Designing a nanobody against an EfeO-type cupredoxin-like protein

The target was an EfeO-type cupredoxin-like domain-containing protein from Gammaproteobacteria, or possibly one domain of it.

Target sequence: MRKFLLPAVAVAVLAGLWWWLKPVSGAPTEPQTRHYRLSFVDGQYQGPETLTAYQGDTVQFDVFSDQDDAMHVHGYEKHLVLPSGATAVLRFTAENSGRFMLELHGSDLQFGALEVYPRR

Starting nanobody (VHH): QVQLQESGGGLVQPGGSLRLSCAASGFTISTVMMSWVRQAPGEGREWVSSIESDDGETYYDDSVKGRFTIARDNVKNTLYLLMDSLKSDDTAVYYCTTYYYDSGTGKLELVWGQGTQVTVSS

Modelled complex:
Amino acid sequence: MRKFLLPAVAVAVLAGLWWWLKPVSGAPTEPQTRHYRLSFVDGQYQGPETLTAYQGDTVQFDVFSDQDDAMHVHGYEKHLVLPSGATAVLRFTAENSGRFMLELHGSDLQFGALEVYPRR
Amino acid sequence: QVQLQESGGGLVQPGGSLRLSCAASGFTISTVMMSWVRQAPGEGREWVSSIESDDGETYYDDSVKGRFTIARDNVKNTLYLLMDSLKSDDTAVYYCTTYYYDSGTGKLELVWGQGTQVTVSS
């Protein structure tokens, strides 16, 4: 029985190790607050396509949109309504490592991803 | 038509409790995601909590987790925010909000209430 568990666990461990061992310059040992300013103006996204954090970091999005919209952080299931012309704020702890899609519902726009790296 | 009405705000001391209510009309609150947001003077609107349309899974901002509880009463079509262990940092106007897609245009529409003031001071 244990022999058949090893192949499945090995695949999962290798996938996790690949994410864990990806080169990330300046991998800090202490949790940090990561501030991201995201803008959506005239149908254009202004911000990074990939937002990087380490497991345990606090992530804060300051999000501006010139149209009514709603932002979804997949996986973390954070849902932020975006009133036209105002800055909305979303703040949470990135407890789970992985790659999480960022989407605007009203624009039907998958504009980027949050990548959370494991912390040693 | 589609309307949200908040109530239950007030002046409380630190450590106190309040229950906010959000009466919805023109739609059924269990069919959409409902949210609470708050705005302190001079600040942007800050997400506080959400409850999903399906099985009612709840999500909280880290600053309120363990102190606030979002709930809905589908019979009364009313959303609640139960606030406990209130701090001065919780002073804000609290809004309930949702969004839906207009059936004719397919465009996302936001719905906001008028807000209810919560003031936490000694």
């Amino acid at each position: 029985m244990r022999k058949f568990l090893l192949p499945a666990v090995a695949v999962a461990v290798l996938a996790g190790l690949w994410w864990w061992l990806k080169p990330v310059s300046g991998a800090p040992t202490e949790p940090q607050t990561r501030h991201y300013r995201l803008s959506f103006v005239d149908g254009q996204y202004q911000g990074p396509e990939t937002l990087t954090a380490y497991q345990g970091d606090t992530v804060q999005f300051d999000v501006f949109s010139d149209q009514d919209d709603a932002m979804h952080v997949h996986g973390y299931e954070k849902h932020l309504v975006l009133p036209s012309g105002a800055t909305a704020v979303l703040r949470f702890t990135a407890e789970n490592s992985g790659r999480f899609m960022l989407e605007l519902h009203g624009s039907d726009l998958q504009f980027g991803a949050l990548e959370v790296y494991p912390r040693r | 038509q589609v309307q949200l009405q908040e109530s239950g705000g007030g002046l409380v001391q630190p450590g106190g409790s309040l229950r906010l209510s959000c009466a919805a009309s023109g739609f059924t609150i269990s069919t959409v995601m409902m949210s609470w947001v708050r705005q302190a003077p001079g600040e942007g609107r800050e997400w506080v909590s959400s409850i999903e349309s399906d099985d009612g899974e709840t999500y909280y901002d880290d600053s309120v987790k363990g102190r606030f509880t979002i709930a809905r009463d589908n019979v009364k079509n009313t959303l609640y925010l139960l606030m406990d262990s209130l701090k001065s940092d919780d002073t804000a106007v609290y809004y309930c909000t949702t969004y839906y897609y207009d059936s004719g245009t397919g465009k996302l529409e936001l719905v906001w209430g008028q807000g209810t003031q919560v003031t936490v001071s000694s």

The site on the target centred on a strand running from Glu77 to Leu82, the loop beginning at Pro83, and the next strand, from Ala88 to Arg91. Beside these lay a patch formed by Asp68, Asp69, Ala70, His105 and Gly106. All structures and outcomes here were in silico predictions, with binding judged by a model's scoring of the interface and never measured.

Each candidate was made from the best design so far, the baseline, and compared with it. All mutations were in the nanobody, which is numbered sequentially along its chain.

The first candidate combined Tyr99Leu, Thr105Val, Leu108Ser and Leu110Asp, all in CDR3, and predicted affinity fell sharply. In the baseline, the binder's Tyr99 lay against target Ala70 and His105, its Leu108 against target Asp69, His105 and Gly106, and its Leu110 against target Asp68, Val81 and Pro83. Binder Thr105 had no lasting contact. The mutant could not be placed reliably on the target. Exchanging leucines for polar residues plausibly removed useful packing, but no single mutation could be blamed.

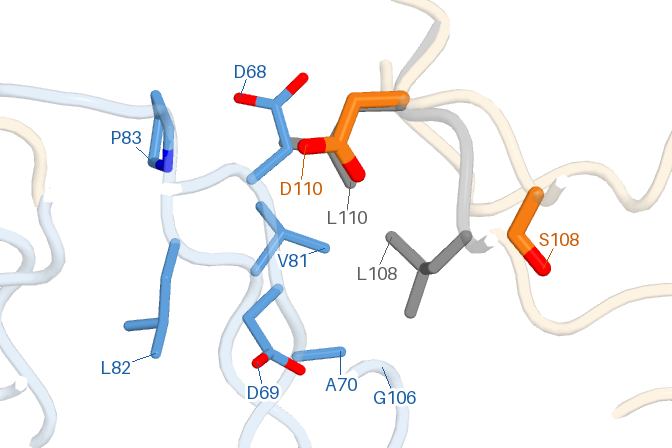
Leu108Ser and Leu110Asp are overlaid on the baseline pose near target Asp68, Asp69, Val81 and Pro83, with old side chains gray, new ones orange and target residues blue. The close-ups each come from a single predicted structure, whose polar contacts are dashed; the text follows the consensus of the predictions, so the two can differ.

With Met33Gln, Tyr59Lys, Leu108Asn and Leu110Ser, the next candidate ranked far worse. The binder's Met33, in CDR1, had rested on target His79, and its Tyr59, in CDR2, on target Glu77. Together with the CDR3 leucines, these changes traded hydrophobic or aromatic surface for polar groups in every CDR. No dependable pose emerged to show which loss mattered most.

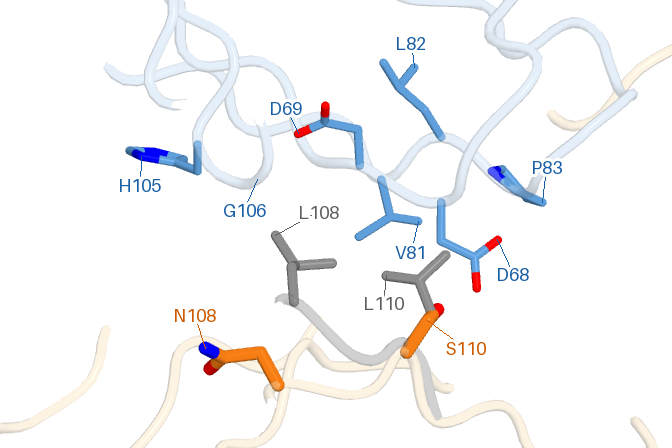
Leu108Asn and Leu110Ser are laid onto the baseline pose beside target Asp68, Val81, Pro83 and His105.

Ser30Asp, Met33Thr, Thr105Asp and Leu108Ser together sent computed binding steeply down. Binder Ser30 and Thr105 had made no consistent contact, whereas Met33 and Leu108 had, which made those two the likelier culprits. Extra negative charge might also have suited the target's acidic patch poorly, though the complex was too uncertain to tell.

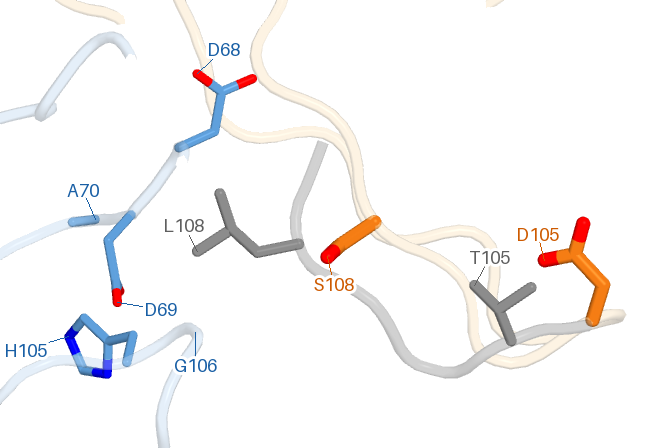
Leu108Ser and Thr105Asp are superimposed on the baseline pose with target Asp68, Asp69, His105 and Gly106.

Leu108Asn on its own came out far behind in the prediction. The leucine had covered target Asp69, His105 and Gly106, and with asparagine the model found no convincing placement. Asparagine is close to leucine in size but ends in an amide that is costly to remove from water. The result suggested that this patch favored a nonpolar partner, even though it included polar residues.

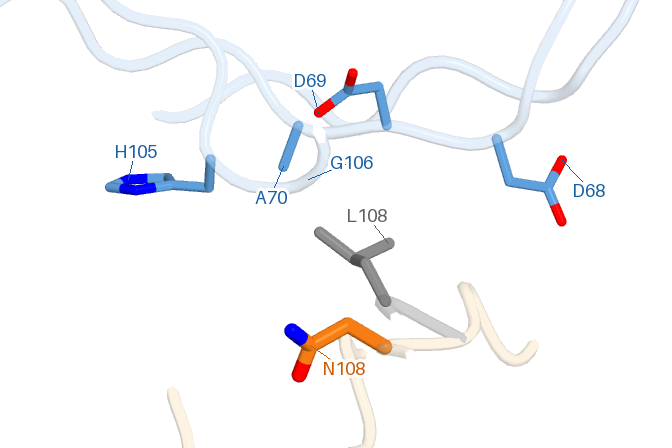
Leu108Asn is shown on the baseline pose among target Asp68, Asp69, Ala70, His105 and Gly106.

Thr97Asp, at the base of CDR3, was greatly inferior by the score. The threonine had touched target Val81, while the aspartate variant had no trustworthy pose. A likely reason was that a carboxylate beside valine would lose water without gaining a charged or hydrogen-bonding partner.

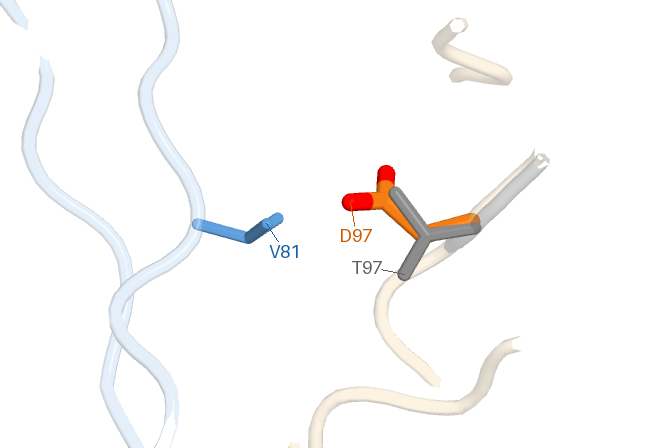
Thr97Asp is overlaid on the baseline pose next to target Val81.

A candidate carrying Met33Tyr, Tyr99Asn, Leu108Tyr and Leu110Val ranked much worse. The original residues had met the target around His79, Ala70, His105 and Val81, and their replacements left the binding geometry unresolved. Two side chains grew and two shrank, so a poorer fit of shapes was plausible, but their effects could not be separated.

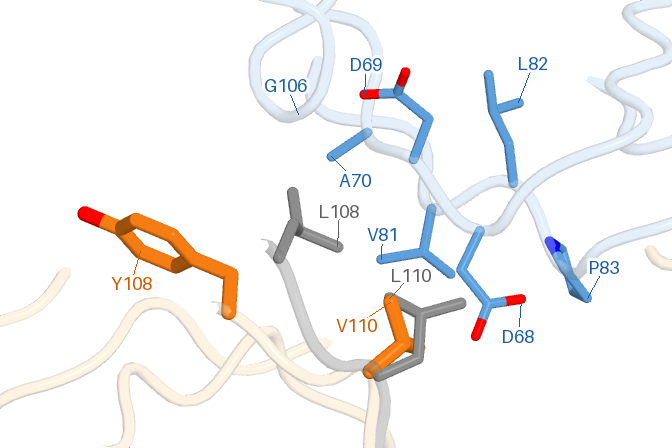
Leu108Tyr and Leu110Val are placed on the baseline pose near target Asp68, Asp69, Val81 and Pro83.

With Met33Pro alone, predicted affinity rose greatly. Methionine had contacted target His79, while proline reached both His79 and Val81, and the nanobody shifted its position. In the binder's framework, Val37 now met target Pro83, and Arg45 formed a salt bridge with target Asp68 and a hydrogen bond with target Ser84. In exchange, binder Arg45 and Trp47 gave up their backbone hydrogen bonds to target Val89, and Trp47 left target Lys78. The compact, rigid proline ring may have allowed a better overall seating. This candidate became the baseline.

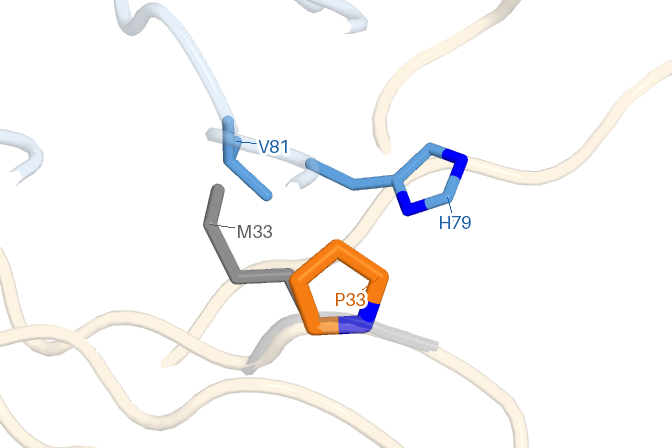
Met33Pro is shown with target His79 and Val81, with the old binder laid onto the new pose.

Ser50Gln, in CDR2, came out ahead in the prediction. Serine had only grazed target Leu80. Glutamine lay against that leucine and hydrogen-bonded to the backbone of target His79 and Val81, while binder Trp47 gained contact with target Pro83. The longer side chain apparently brought its amide, which can both donate and accept hydrogen bonds, within reach of the strand. Gln50 was carried forward.

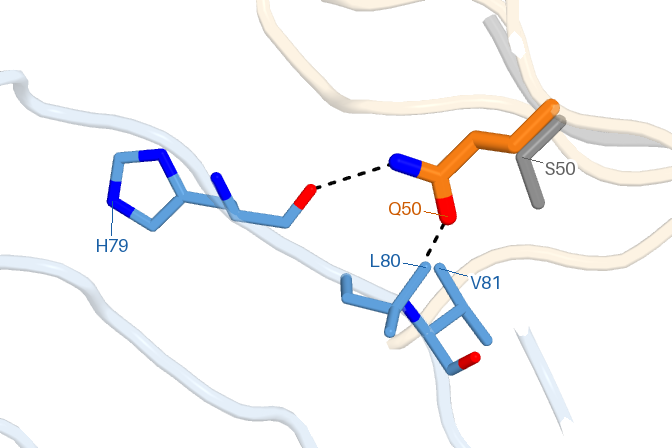
Ser50Gln is shown alongside target His79, Leu80 and Val81.

Computed binding went up with Ile29Leu, Glu57Asp, Tyr100Phe and Glu109Arg. Binder positions 29, 100 and 109 had no persistent target contact before or after, and position 57 formed a salt bridge with target Lys78 with either acid. Binder Pro33 lost its contact with target His79. These contacts did not explain the gain, and all four mutations entered the baseline together.

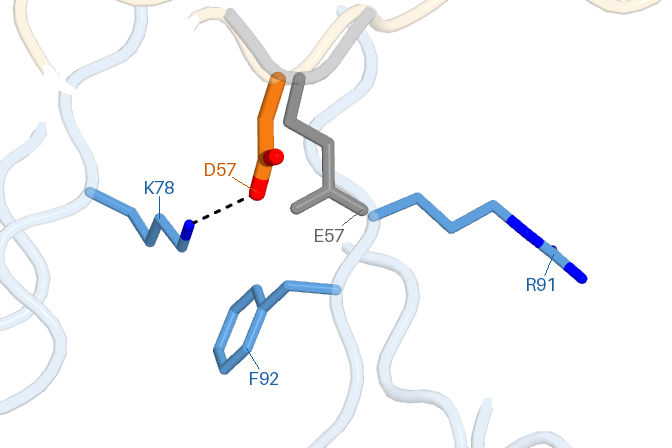
Glu57Asp is shown with target Lys78, Arg91 and Phe92.

Leu108Tyr ranked worse than this new baseline. Where leucine had spanned target Asp69, His105 and Gly106, tyrosine touched only His105. Nearby, binder Tyr99 traded target Val81 for contacts with Asp69, His105 and the Gly106 backbone, and binder Tyr101 lost its hydrogen bond to target His105. The large, flat ring seemed to fit less well than a branched aliphatic chain, unsettling its neighbors too.

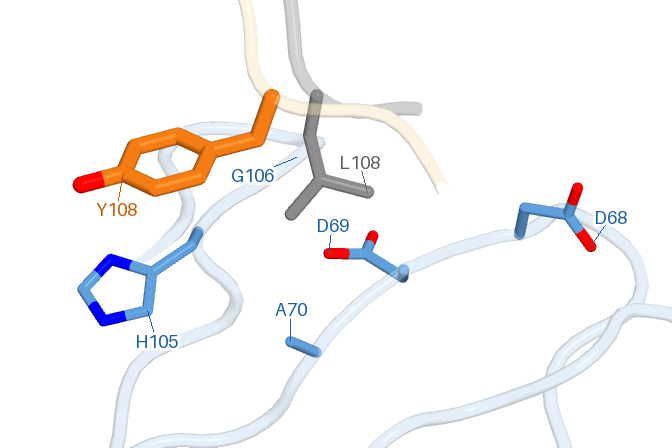
Leu108Tyr is shown among target Asp68, Asp69, Ala70, His105 and Gly106.

Predicted affinity fell with Pro33Tyr. Proline had sat against target Val81, whereas tyrosine leaned on target His79 and hydrogen-bonded to it. The hydrogen bond from binder Tyr101 to target His105 disappeared. The new interactions apparently did not repay those losses, consistent with a preference for compact proline over the longer methionine or tyrosine.

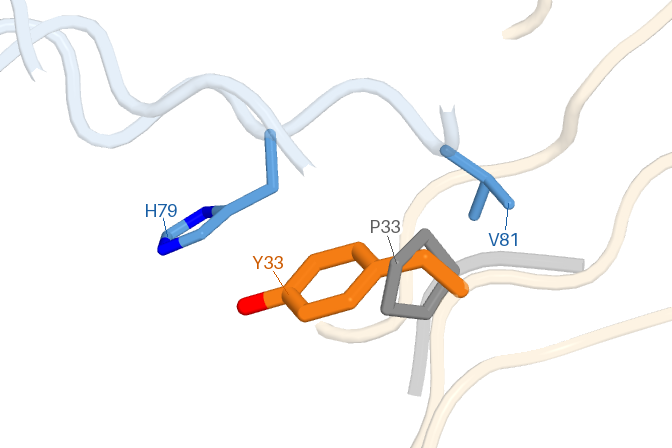
Pro33Tyr is shown beside target His79 and Val81.

The combination of Pro33Ser, Ser35Asn, Gln50Met and Thr97Ile was far inferior by the score. Binder Ser33 held no stable contact, and Met50, which lacks an amide, touched target His79 without glutamine's hydrogen bonds to the strand. Binder position 35 still only brushed target Val81, although Ile97 engaged that valine more fully than threonine had. The nanobody also moved: its Arg45 left target Asp68 and Ser84 for the Val89 backbone, its Val37 left target Pro83, and its Trp47 met target Lys78 and His79. This resembled the starting arrangement, suggesting that the mutations had collectively undone the earlier gains.

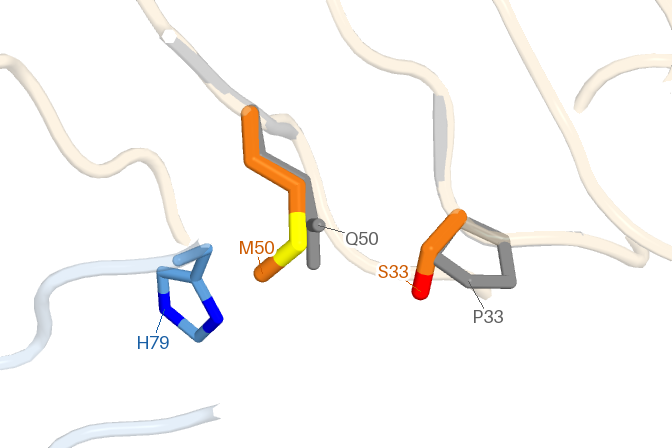
Gln50Met and Pro33Ser are shown near target His79, with the old binder superimposed on the new pose.

Asp55Lys left computed binding about level, and the baseline stayed. The CDR2 aspartate had formed a salt bridge with target Lys78, while lysine found no regular partner. Since even reversing the charge made little difference, that bridge probably contributed little, as is common for ion pairs exposed to water.

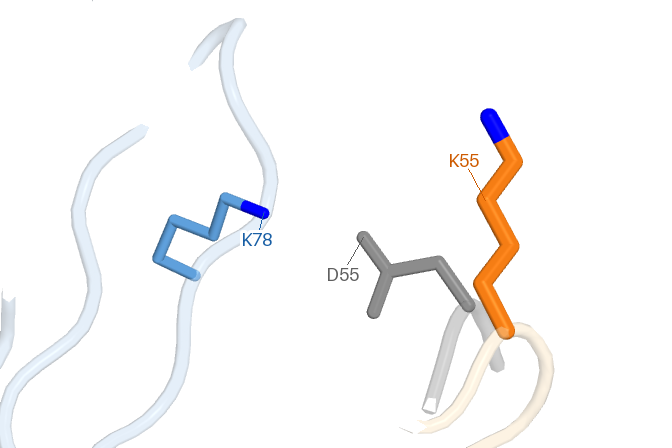
Asp55Lys is shown with target Lys78.

Glu52His, also in CDR2, came out behind in the prediction. Glutamate had lain along target Lys78 and His79 and hydrogen-bonded to the His79 backbone. Histidine kept that bond and the Lys78 contact and added a bond to the backbone of target Glu77, but lost the packing against His79. That packing, or the negative charge near the lysine, may have been worth more than the added bond.

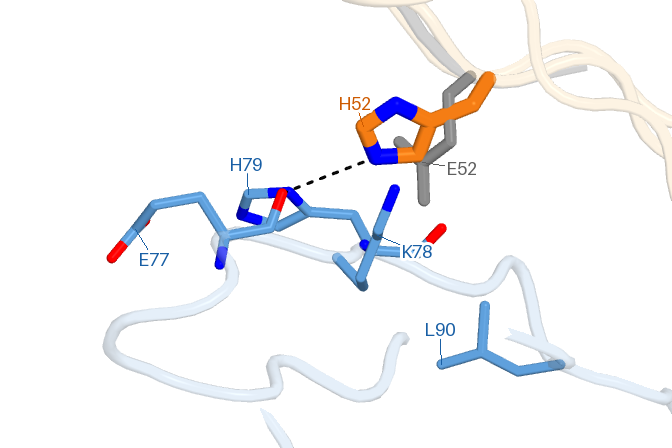
Glu52His is shown beside target Glu77, Lys78, His79 and Leu90.

A candidate with Pro33Asn, Tyr59Asn, Thr97Val and Leu108Thr ranked worse. Binder Asn33 replaced packing against target Val81 with a bond to the His79 backbone, and binder Thr108 replaced leucine's broad contact with a bond to the backbone of target Gly106. Binder Asn59 kept tyrosine's contacts with target Leu90 and Arg91, adding Val89 and a bond to the Arg91 backbone, while binder position 97 still only skimmed target Val81. Elsewhere, the binder's Tyr101 lost its bond to target His105, and its Leu110 left target Pro83. The new hydrogen bonds seemed a poor trade for nonpolar packing, though no mutation was isolated.

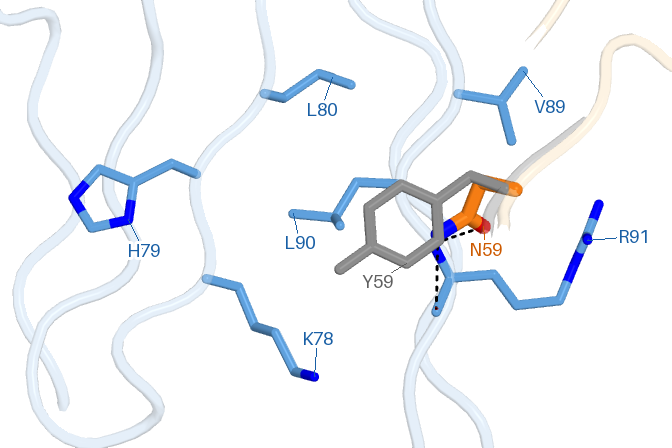
Tyr59Asn is shown with target residues including Val89, Leu90 and Arg91.

Asp57Glu, a reversion, ranked about the same and was not kept. Both acids formed a salt bridge with target Lys78, so chain length appeared unimportant here. By inference, the earlier four-mutation gain owed more to binder Leu29, Phe100 or Arg109, alone or together.

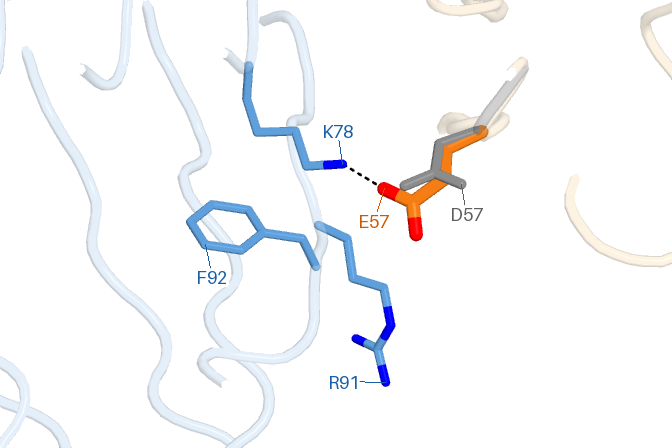
Asp57Glu is shown near target Lys78, Arg91 and Phe92.

With Thr98Gly, computed binding went down sharply. The threonine had only lightly touched target Val81, and glycine made no sustained contact, but the effects spread. Binder Pro33 moved from target Val81 to His79, binder Tyr99 left target Val81 for Asp69 and the Gly106 backbone, and binder Tyr101 lost its bond to target His105. Branched threonine restricts the backbone while glycine frees it, so Thr98 probably helped hold CDR3 in shape.

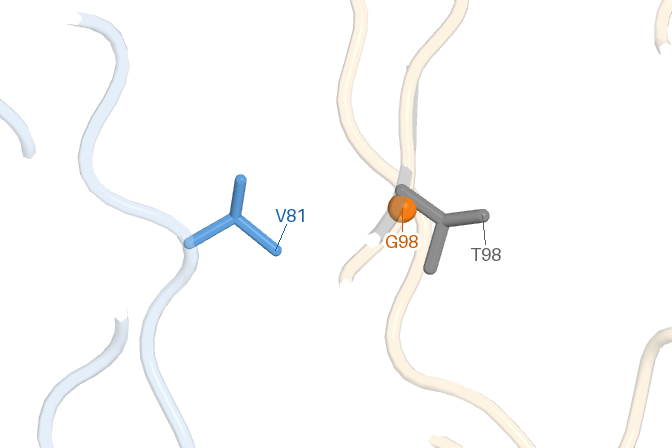
Thr98Gly is shown next to target Val81.

The best design overall carried Ile29Leu, Met33Pro, Ser50Gln, Glu57Asp, Tyr100Phe and Glu109Arg. It ranked far better than the starting nanobody, and its interface was predicted with confidence.

Final sequence: QVQLQESGGGLVQPGGSLRLSCAASGFTLSTVPMSWVRQAPGEGREWVSQIESDDGDTYYDDSVKGRFTIARDNVKNTLYLLMDSLKSDDTAVYYCTTYFYDSGTGKLRLVWGQGTQVTVSS

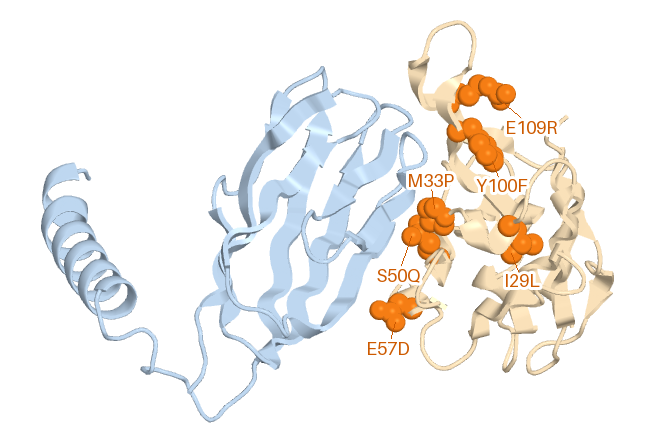
The whole final complex is shown with the target pale blue, the binder pale orange and the side chains that differ from the start as orange spheres.

The predictions favored a binder that covered target Val81 and Pro83 with nonpolar surface, supplied by its Pro33, Tyr99 and Leu110 and its framework Val37, Trp47 and Trp112. Single mutations gave the clearest preferences on the binder: compact proline at 33, glutamine at 50 to reach the target strand's backbone, glutamate over histidine at 52, and leucine at 108 against target Asp69, His105 and Gly106. The favored pose also paired binder Arg45 with target Asp68 and Ser84, and binder Tyr101 with target His105. Binder position 55 tolerated a charge reversal, and position 57 accepted either acid.

The changes to avoid in the binder, according to the predictions, were aspartate at 97 beside the target's valine, glycine at 98, bulky aromatics at 33 or 108, and polar replacements for Leu108. An added hydrogen bond accompanied a predicted gain when packing grew with it, but not when it came at the expense of existing packing.